# Side-chain replacements in a nanobody against ribosome-binding factor A

Target, ribosome-binding factor A from the Parcubacteria group: MSHNAERLASFLGREVTEFLLRHAVMPEGAFFSVSRVLLDNALDKAQVFILIFPDKLAHESFTEIKHSEREVRKYIASRLKRHKIPHIKFVLDTTQTKQVRLEKLLENIENN

Starting nanobody: EVQLVESGGGVVQPGGSLRLSCAASGFTDSSYAMYWYRQAAGIERELIARITSRGGAMYVDSVKGRFTISRDNSENTMYLQMNSLRAEDTGLYYCAKMVEILPGLFSQIWGQGTLVTVSS

Co-folded model of the target and the binder:
Amino acid sequence: MSHNAERLASFLGREVTEFLLRHAVMPEGAFFSVSRVLLDNALDKAQVFILIFPDKLAHESFTEIKHSEREVRKYIASRLKRHKIPHIKFVLDTTQTKQVRLEKLLENIENN
Amino acid sequence: EVQLVESGGGVVQPGGSLRLSCAASGFTDSSYAMYWYRQAAGIERELIARITSRGGAMYVDSVKGRFTISRDNSENTMYLQMNSLRAEDTGLYYCAKMVEILPGLFSQIWGQGTLVTVSS
């Protein structure tokens, strides 16, 4: 990924996170993180990976977040000074090692 | 740790009004969204209103025009003004807030709820 693509991906990750903090609705007990952003070569499409824990709530939570794809693009368009705004596609991040690590960290918080 | 405490629930006649409050305490960023949910008997909790830090409000159709959500960022407090109350508005009302639990990890936390009963 080029330096321009890396900067745009980083910007999109931060802006999607900000949007979700303001607008997302989550089931009780669900946690989320924007884990990465992948852009195509033409910078036309951005895949925004959402990690959701625990796994049993991931599908329901992702369905709610996915409903906002069109709105998040409008939000990004208002904040990004580019001629062309990438289309945003949310992707559920199913990386098991990240979910296990988060489980352990959250157990430590509960026990304190 | 962020804690949410609802207050202002009570018994009211149809057509009456109530004002609910939700006070947030602990280490939290006031810029995150806050929410009102309600739960009637035999039904799952449902979102009824959301407010952003800038005061942008969203309502479900069943409460539009009757309920007004607001927040005071300096006091970390959210309010729900409920007018023209109906029997179907009876239930437990919960506030919720989006919080950062760990760097880059977010969740909604919930209060204990305040009971609203609309009966003649």

The site runs from a target helix carrying T17, L21, R22 and H23, through a loop from A24 to A30, into a strand carrying F31, F32 and S33. Target L102, L105, L106 and I109 form a helical patch nearby. The binder's CDR1 and CDR2 loops meet the end of the first helix, its framework meets target E28, and its CDR3 lies along the strand and reaches the patch.

Both chains are numbered sequentially, without an antibody numbering scheme, and each has its own L102 and L105. All structures and binding effects described here are computed, and none has been measured. Each trial alters the parent sequence, meaning the best design so far.

## Trial 1: S107→W

What happens when S107 in CDR3 becomes tryptophan?

Result: The variant comes out far behind in the prediction. Serine hydrogen-bonds to the backbone of target A30 and rests against target F31. The variant cannot be placed reliably, so its contacts are unknown, but a large indole probably cannot reproduce that close polar fit. S107 stays.

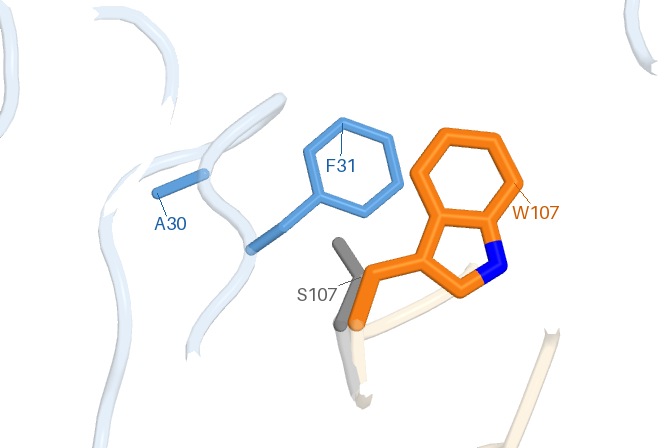
S107→W beside target A30 and F31, with the old side chain gray, the new one orange and target residues blue. These views use one predicted model apiece and draw its polar contacts as dashes; some don't hold up in repeat predictions, and the text doesn't count them.

## Trial 2: L102→F

How does phenylalanine compare with the binder's L102 in CDR3?

Result: The two come out about level in the prediction. Both lie against target L105 and I109, so the ring appears to add little to what leucine supplies. The parent sequence is unchanged.

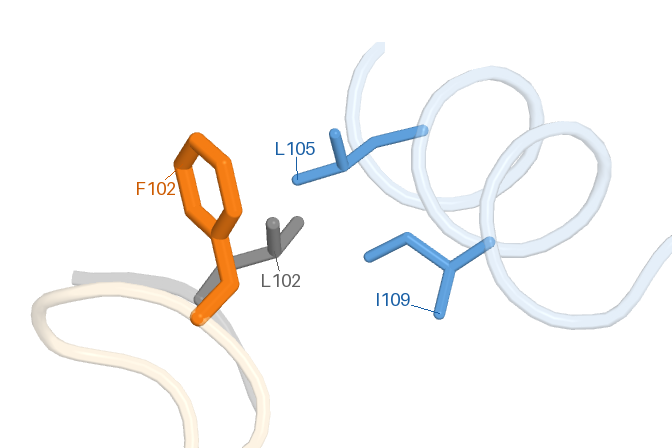
Binder L102→F with target L105 and I109.

## Trial 3: T52→D and S107→V

What follows from aspartate at CDR2 position 52 together with valine at CDR3 position 107?

Result: This pair comes out behind in the prediction and is dropped. In the parent sequence, T52 only grazes target R22, while S107 bonds to the target backbone. The variant has no dependable pose. Valine lacks serine's hydroxyl, a plausible cost, but the two effects cannot be separated.

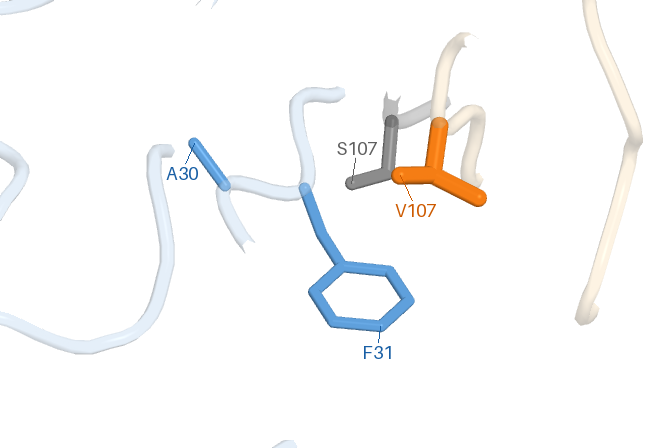
S107→V with target A30 and F31.

## Trial 4: A33→Q and S107→F

How does the binder fare with glutamine at CDR1 position 33 and phenylalanine at 107?

Result: The prediction puts it far behind. A33 normally sits against target R22, and S107 against target A30 and F31. Both replacements add bulk and could crowd these contacts, although the variant's placement is too uncertain to tell. Neither is kept.

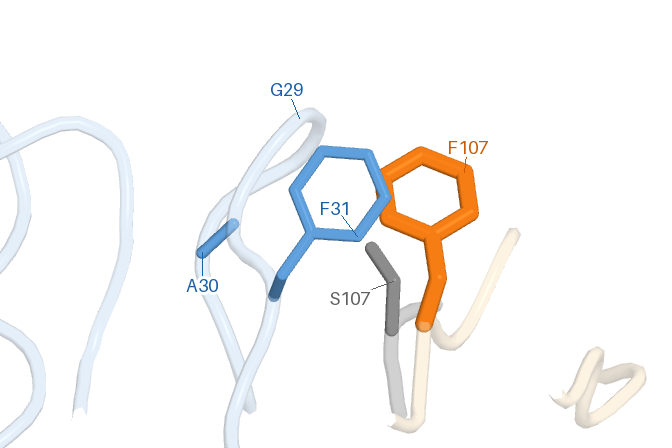
S107→F with target G29, A30 and F31.

## Trial 5: M98→V and S107→Y

What do valine at 98 and tyrosine at 107, both in CDR3, do together?

Result: They come out far behind in the prediction and are set aside. M98 reaches a hydrophobic cluster of target L21, A24 and F32. Valine may be too short for it, and tyrosine holds its hydroxyl much farther out than serine. Without a trustworthy pose, both explanations remain inferences.

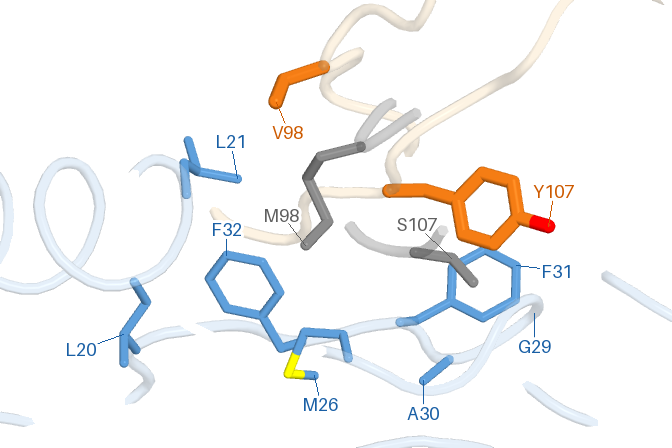
S107→Y and M98→V with target L20, L21, M26, G29, A30, F31 and F32.

## Trial 6: F106→Y

What is the effect of adding a hydroxyl to the ring of F106 in CDR3?

Result: Tyrosine comes out ahead in the prediction. Either residue contacts target T17, L21 and F32 and makes a backbone-to-backbone hydrogen bond with F32. Elsewhere, binder Y35 gains contact with target V25, and binder Q108 with target M26. The ring's own contacts do not explain the gain, which may reflect a small settling of the interface. Y106 joins the parent sequence.

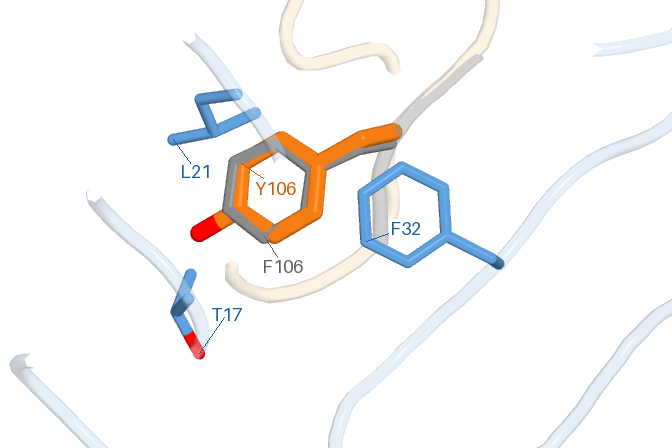
F106→Y with target T17, L21 and F32.

## Trial 7: S107→L

With Y106 in place, how does leucine do at 107?

Result: It lands far behind in the prediction, and serine stays. No reliable pose emerges. Leucine might seem suited to target F31, but its side chain cannot hydrogen-bond to target A30, suggesting that hydrophobicity is no substitute for serine's small polar group.

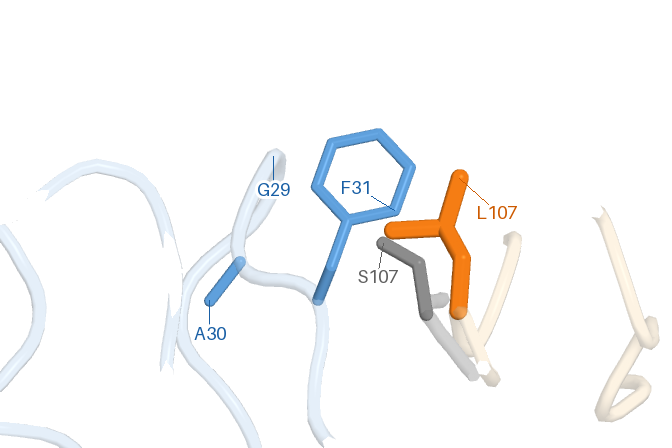
S107→L with target G29, A30 and F31.

## Trial 8: L102→R

What if the binder's L102 becomes a positively charged arginine?

Result: The prediction shows about a tie. Leucine here touches target I109, whereas arginine reaches target L105 as well, presumably with its hydrocarbon stem. Meanwhile binder L105 loses contact with target L106, so the changes may offset each other. Leucine is retained.

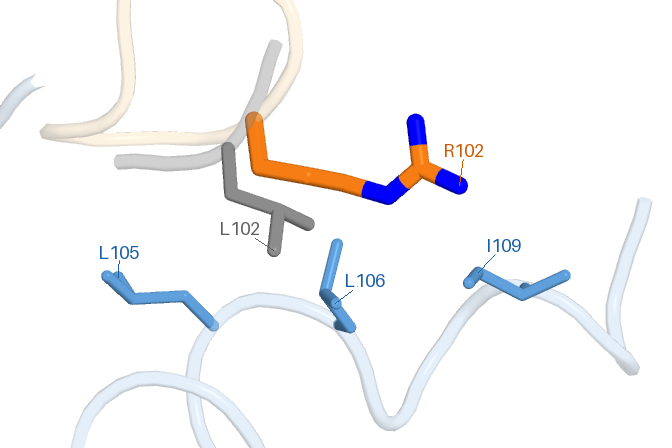
Binder L102→R with target L105, L106 and I109.

## Trial 9: S53→D and I101→V

How do aspartate at CDR2 position 53 and valine at CDR3 position 101 fare together?

Result: The pair comes out ahead in the prediction. S53 hardly reaches target R22, but D53 forms a salt bridge with it. V101 keeps isoleucine's contact with target F31, while binder Y35 loses its contact with target V25. Charge pairing is an attractive explanation, though neither replacement is tested alone. Both enter the parent sequence.

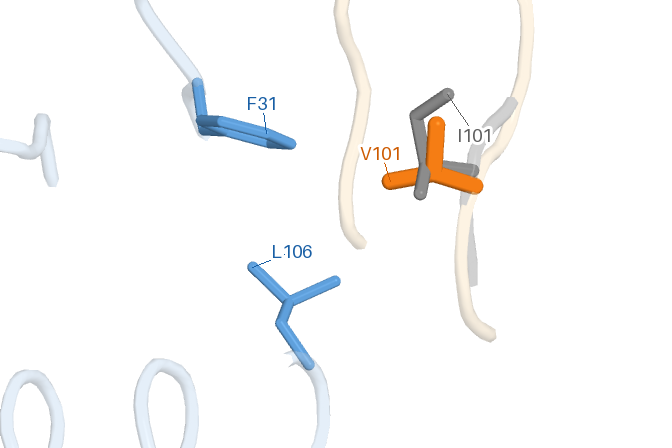
I101→V with target F31 and L106.

## Trial 10: T52→A

What comes of shortening T52 in CDR2 to alanine?

Result: In the prediction, alanine comes out ahead. Threonine only brushes target R22 and H23, while alanine settles against R22. The smaller side chain may let that arginine lie closer to the loop, next to binder D53. A52 is carried forward.

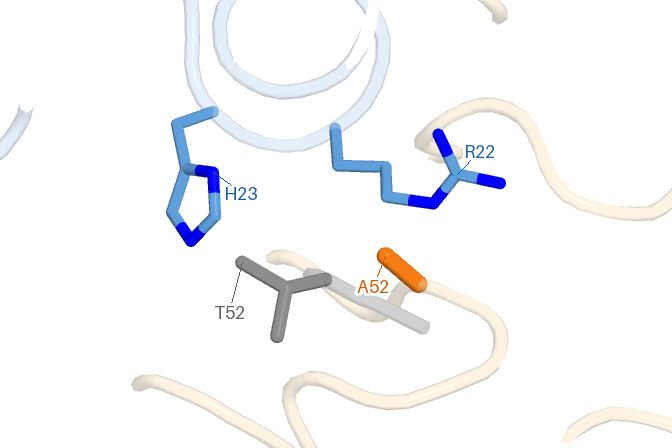
T52→A with target R22 and H23.

## Trial 11: R50→T and D53→E

What happens when CDR2 takes threonine at 50 and glutamate at 53?

Result: The variant falls far behind in the prediction. R50 lies against target H23 and hydrogen-bonds to its backbone, whereas T50 merely skims target R22. E53 keeps the negative charge but loses the R22 salt bridge and finds no lasting partner.

The changes also spread to CDR1. Binder S31 and A33 lose their hydrogen bonds to target R22 and L21, respectively, and binder Y35 shifts its bond from the backbone of target A24 to that of L21. Either replacement could be disturbing this network, and neither is kept.

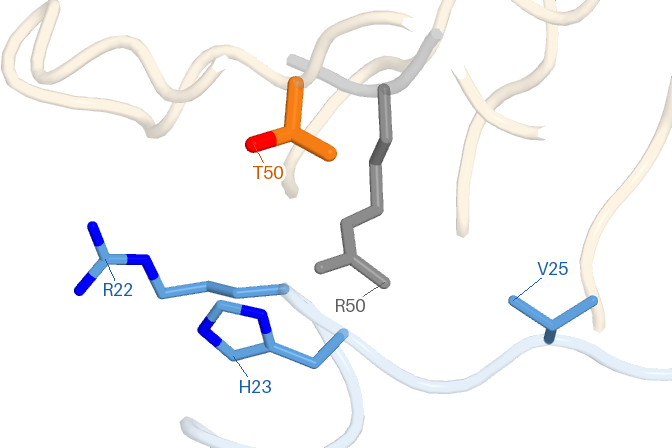
R50→T with target R22, H23 and V25.

## Trial 12: Y35→R

How does arginine compare with Y35 in CDR1?

Result: Arginine comes out far behind in the prediction. It trades tyrosine's hydrogen bond to the backbone of target A24 for bonds to the backbone of target L21 and R22. Binder S31 and R50 lose their bonds to target R22 and H23, and binder A52 no longer rests on R22. The new bonds seem to come at the expense of the surrounding fit, and Y35 stays.

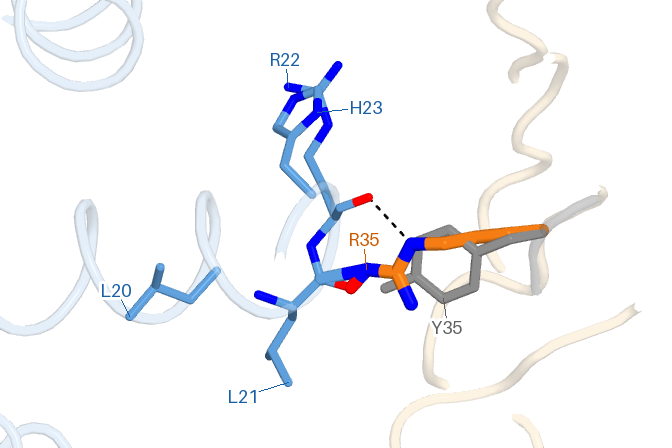
Y35→R with target L20, L21, R22 and H23, the old binder laid onto the new pose.

## Trial 13: L102→R

What does arginine at binder position 102 do now that A52, D53 and V101 are present?

Result: It again comes out about even in the prediction. Leucine now contacts target L105, L106 and I109, of which arginine keeps only I109. Binder V101 loses target L106, and binder L105 exchanges target F32 for target L105. This part of the interface appears to tolerate rearrangement. The parent sequence keeps leucine.

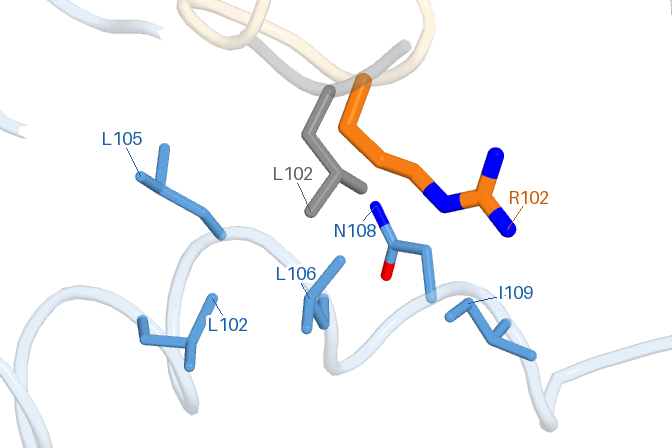
Binder L102→R with target L102, L105, L106, N108 and I109.

## Trial 14: Q108→H

What is the effect of histidine in place of Q108 in CDR3?

Result: The prediction places it far behind. Glutamine hydrogen-bonds to the backbone of target M26, while histidine makes only glancing contact with target A24 and M26. Binder V101 and L102 also lose target L106, and binder L105 loses target F32. The ring probably cannot put a polar atom where the flexible amide does. Q108 stays.

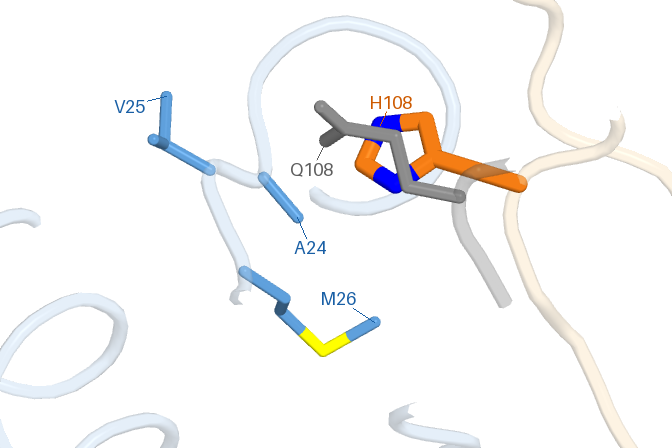
Q108→H with target A24, V25 and M26.

## Trial 15: V101→M and Y106→E

How does CDR3 fare with methionine at 101 and glutamate at 106?

Result: This combination comes out far behind in the prediction and is dropped. V101 contacts target F31 and L106, and Y106 covers target T17, L21 and F32. The variant's position is unresolved. A carboxylate should suit that largely nonpolar surface poorly, but the longer methionine may contribute too.

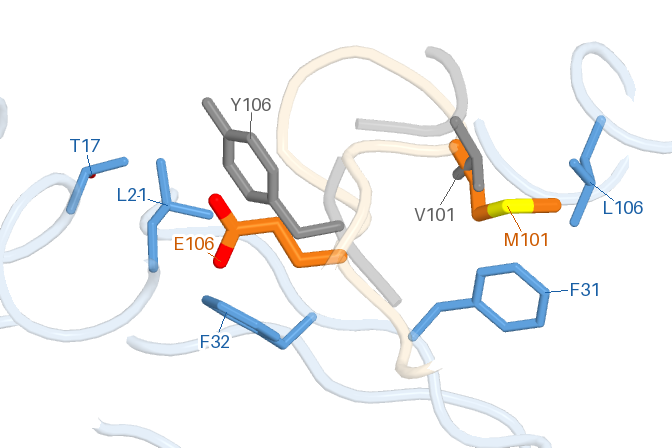
Y106→E and V101→M with target T17, L21, F31, F32 and L106, the variant laid onto the earlier design's pose.

## Trial 16: Q108→M

What if Q108 becomes methionine, a nonpolar residue of similar length?

Result: Methionine ends up far behind in the prediction. The hydrogen bond to target M26 gives way to faint contacts with target A24, M26 and A30. Together with the histidine variant, this suggests that a well-placed amide matters more than length. Glutamine is retained.

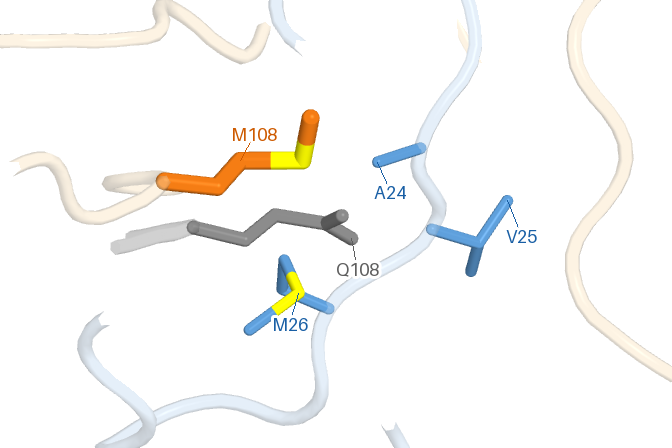
Q108→M with target A24, V25 and M26.

## Trial 17: S107→D

How does a short acidic side chain do at 107?

Result: Aspartate comes out far behind in the prediction, so serine stays. It still touches target F31 but loses the bond to target A30. Binder V101 and L102 lose target L106, binder L105 loses target F32, and binder R54 comes near the like-charged target R22. A carboxylate cannot donate a hydrogen bond, and a need for a small donor would fit every replacement tried here.

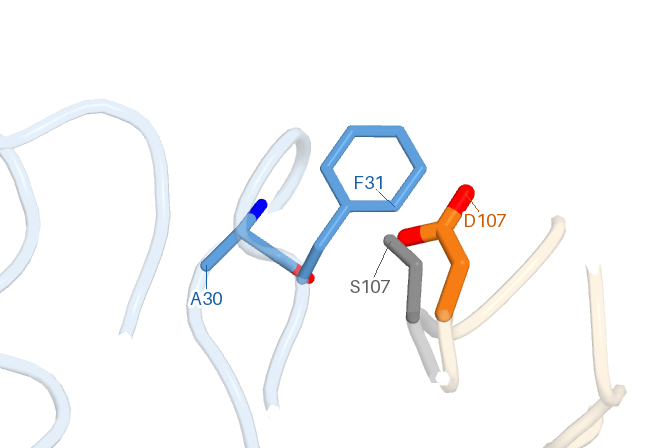
S107→D with target A30 and F31.

## Trial 18: Y106→W and S107→V

What do tryptophan at 106 and valine at 107 do side by side?

Result: In the prediction they come out far behind, and neither is kept. No credible pose shows what becomes of the contacts that Y106 and S107 make along target A30 to F32. Valine removes the hydroxyl and tryptophan may crowd target T17 and L21, but their shares are unknown.

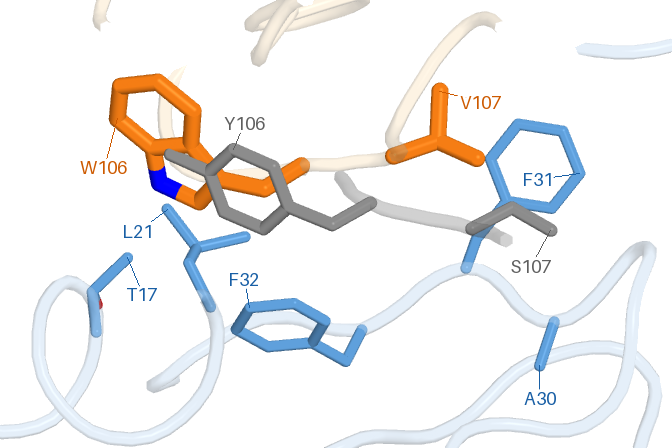
Y106→W and S107→V with target T17, L21, A30, F31 and F32.

## The resulting design

The best design overall carries T52→A, S53→D, I101→V and F106→Y. It comes out far ahead of the starting nanobody in the prediction, and its interface is modelled with confidence.

Final sequence: EVQLVESGGGVVQPGGSLRLSCAASGFTDSSYAMYWYRQAAGIERELIARIADRGGAMYVDSVKGRFTISRDNSENTMYLQMNSLRAEDTGLYYCAKMVEVLPGLYSQIWGQGTLVTVSS

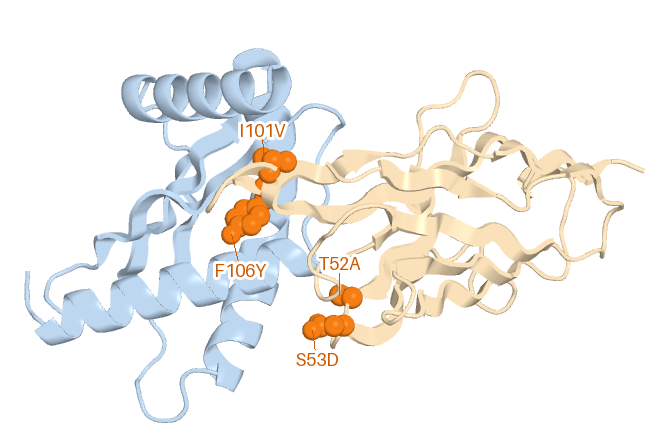
The whole final complex, with the target pale blue, the binder pale orange and side chains that differ from the start as orange spheres.

## What this target wants from a binder

The predictions favor a CDR3 that combines hydrophobic cover with precise hydrogen bonds to the target backbone. Binder M98, V101, L105 and Y106 cover the surface around target L21, F31 and F32, with tyrosine preferred to phenylalanine at 106. Binder G104 and Y106 bond to the strand through their backbones, while a small hydroxyl at 107 and an amide at 108 engage target A30 and M26. Binder position 102 is more permissive, accepting leucine, phenylalanine or arginine.

Around target R22 to A24, the predictions favor binder Y35 and R50 as hydrogen-bond partners and a small alanine at 52. Aspartate at 53 pairs with target R22, although its benefit is never isolated. Framework R45 and W110 meet target E28 but remain untested.

The predictions argue against bulky, nonpolar or acidic residues at 107, histidine or methionine at 108, and arginine at 35. Paired replacements also suggest caution about shortening R50 or M98, lengthening D53, or placing a charge at 106.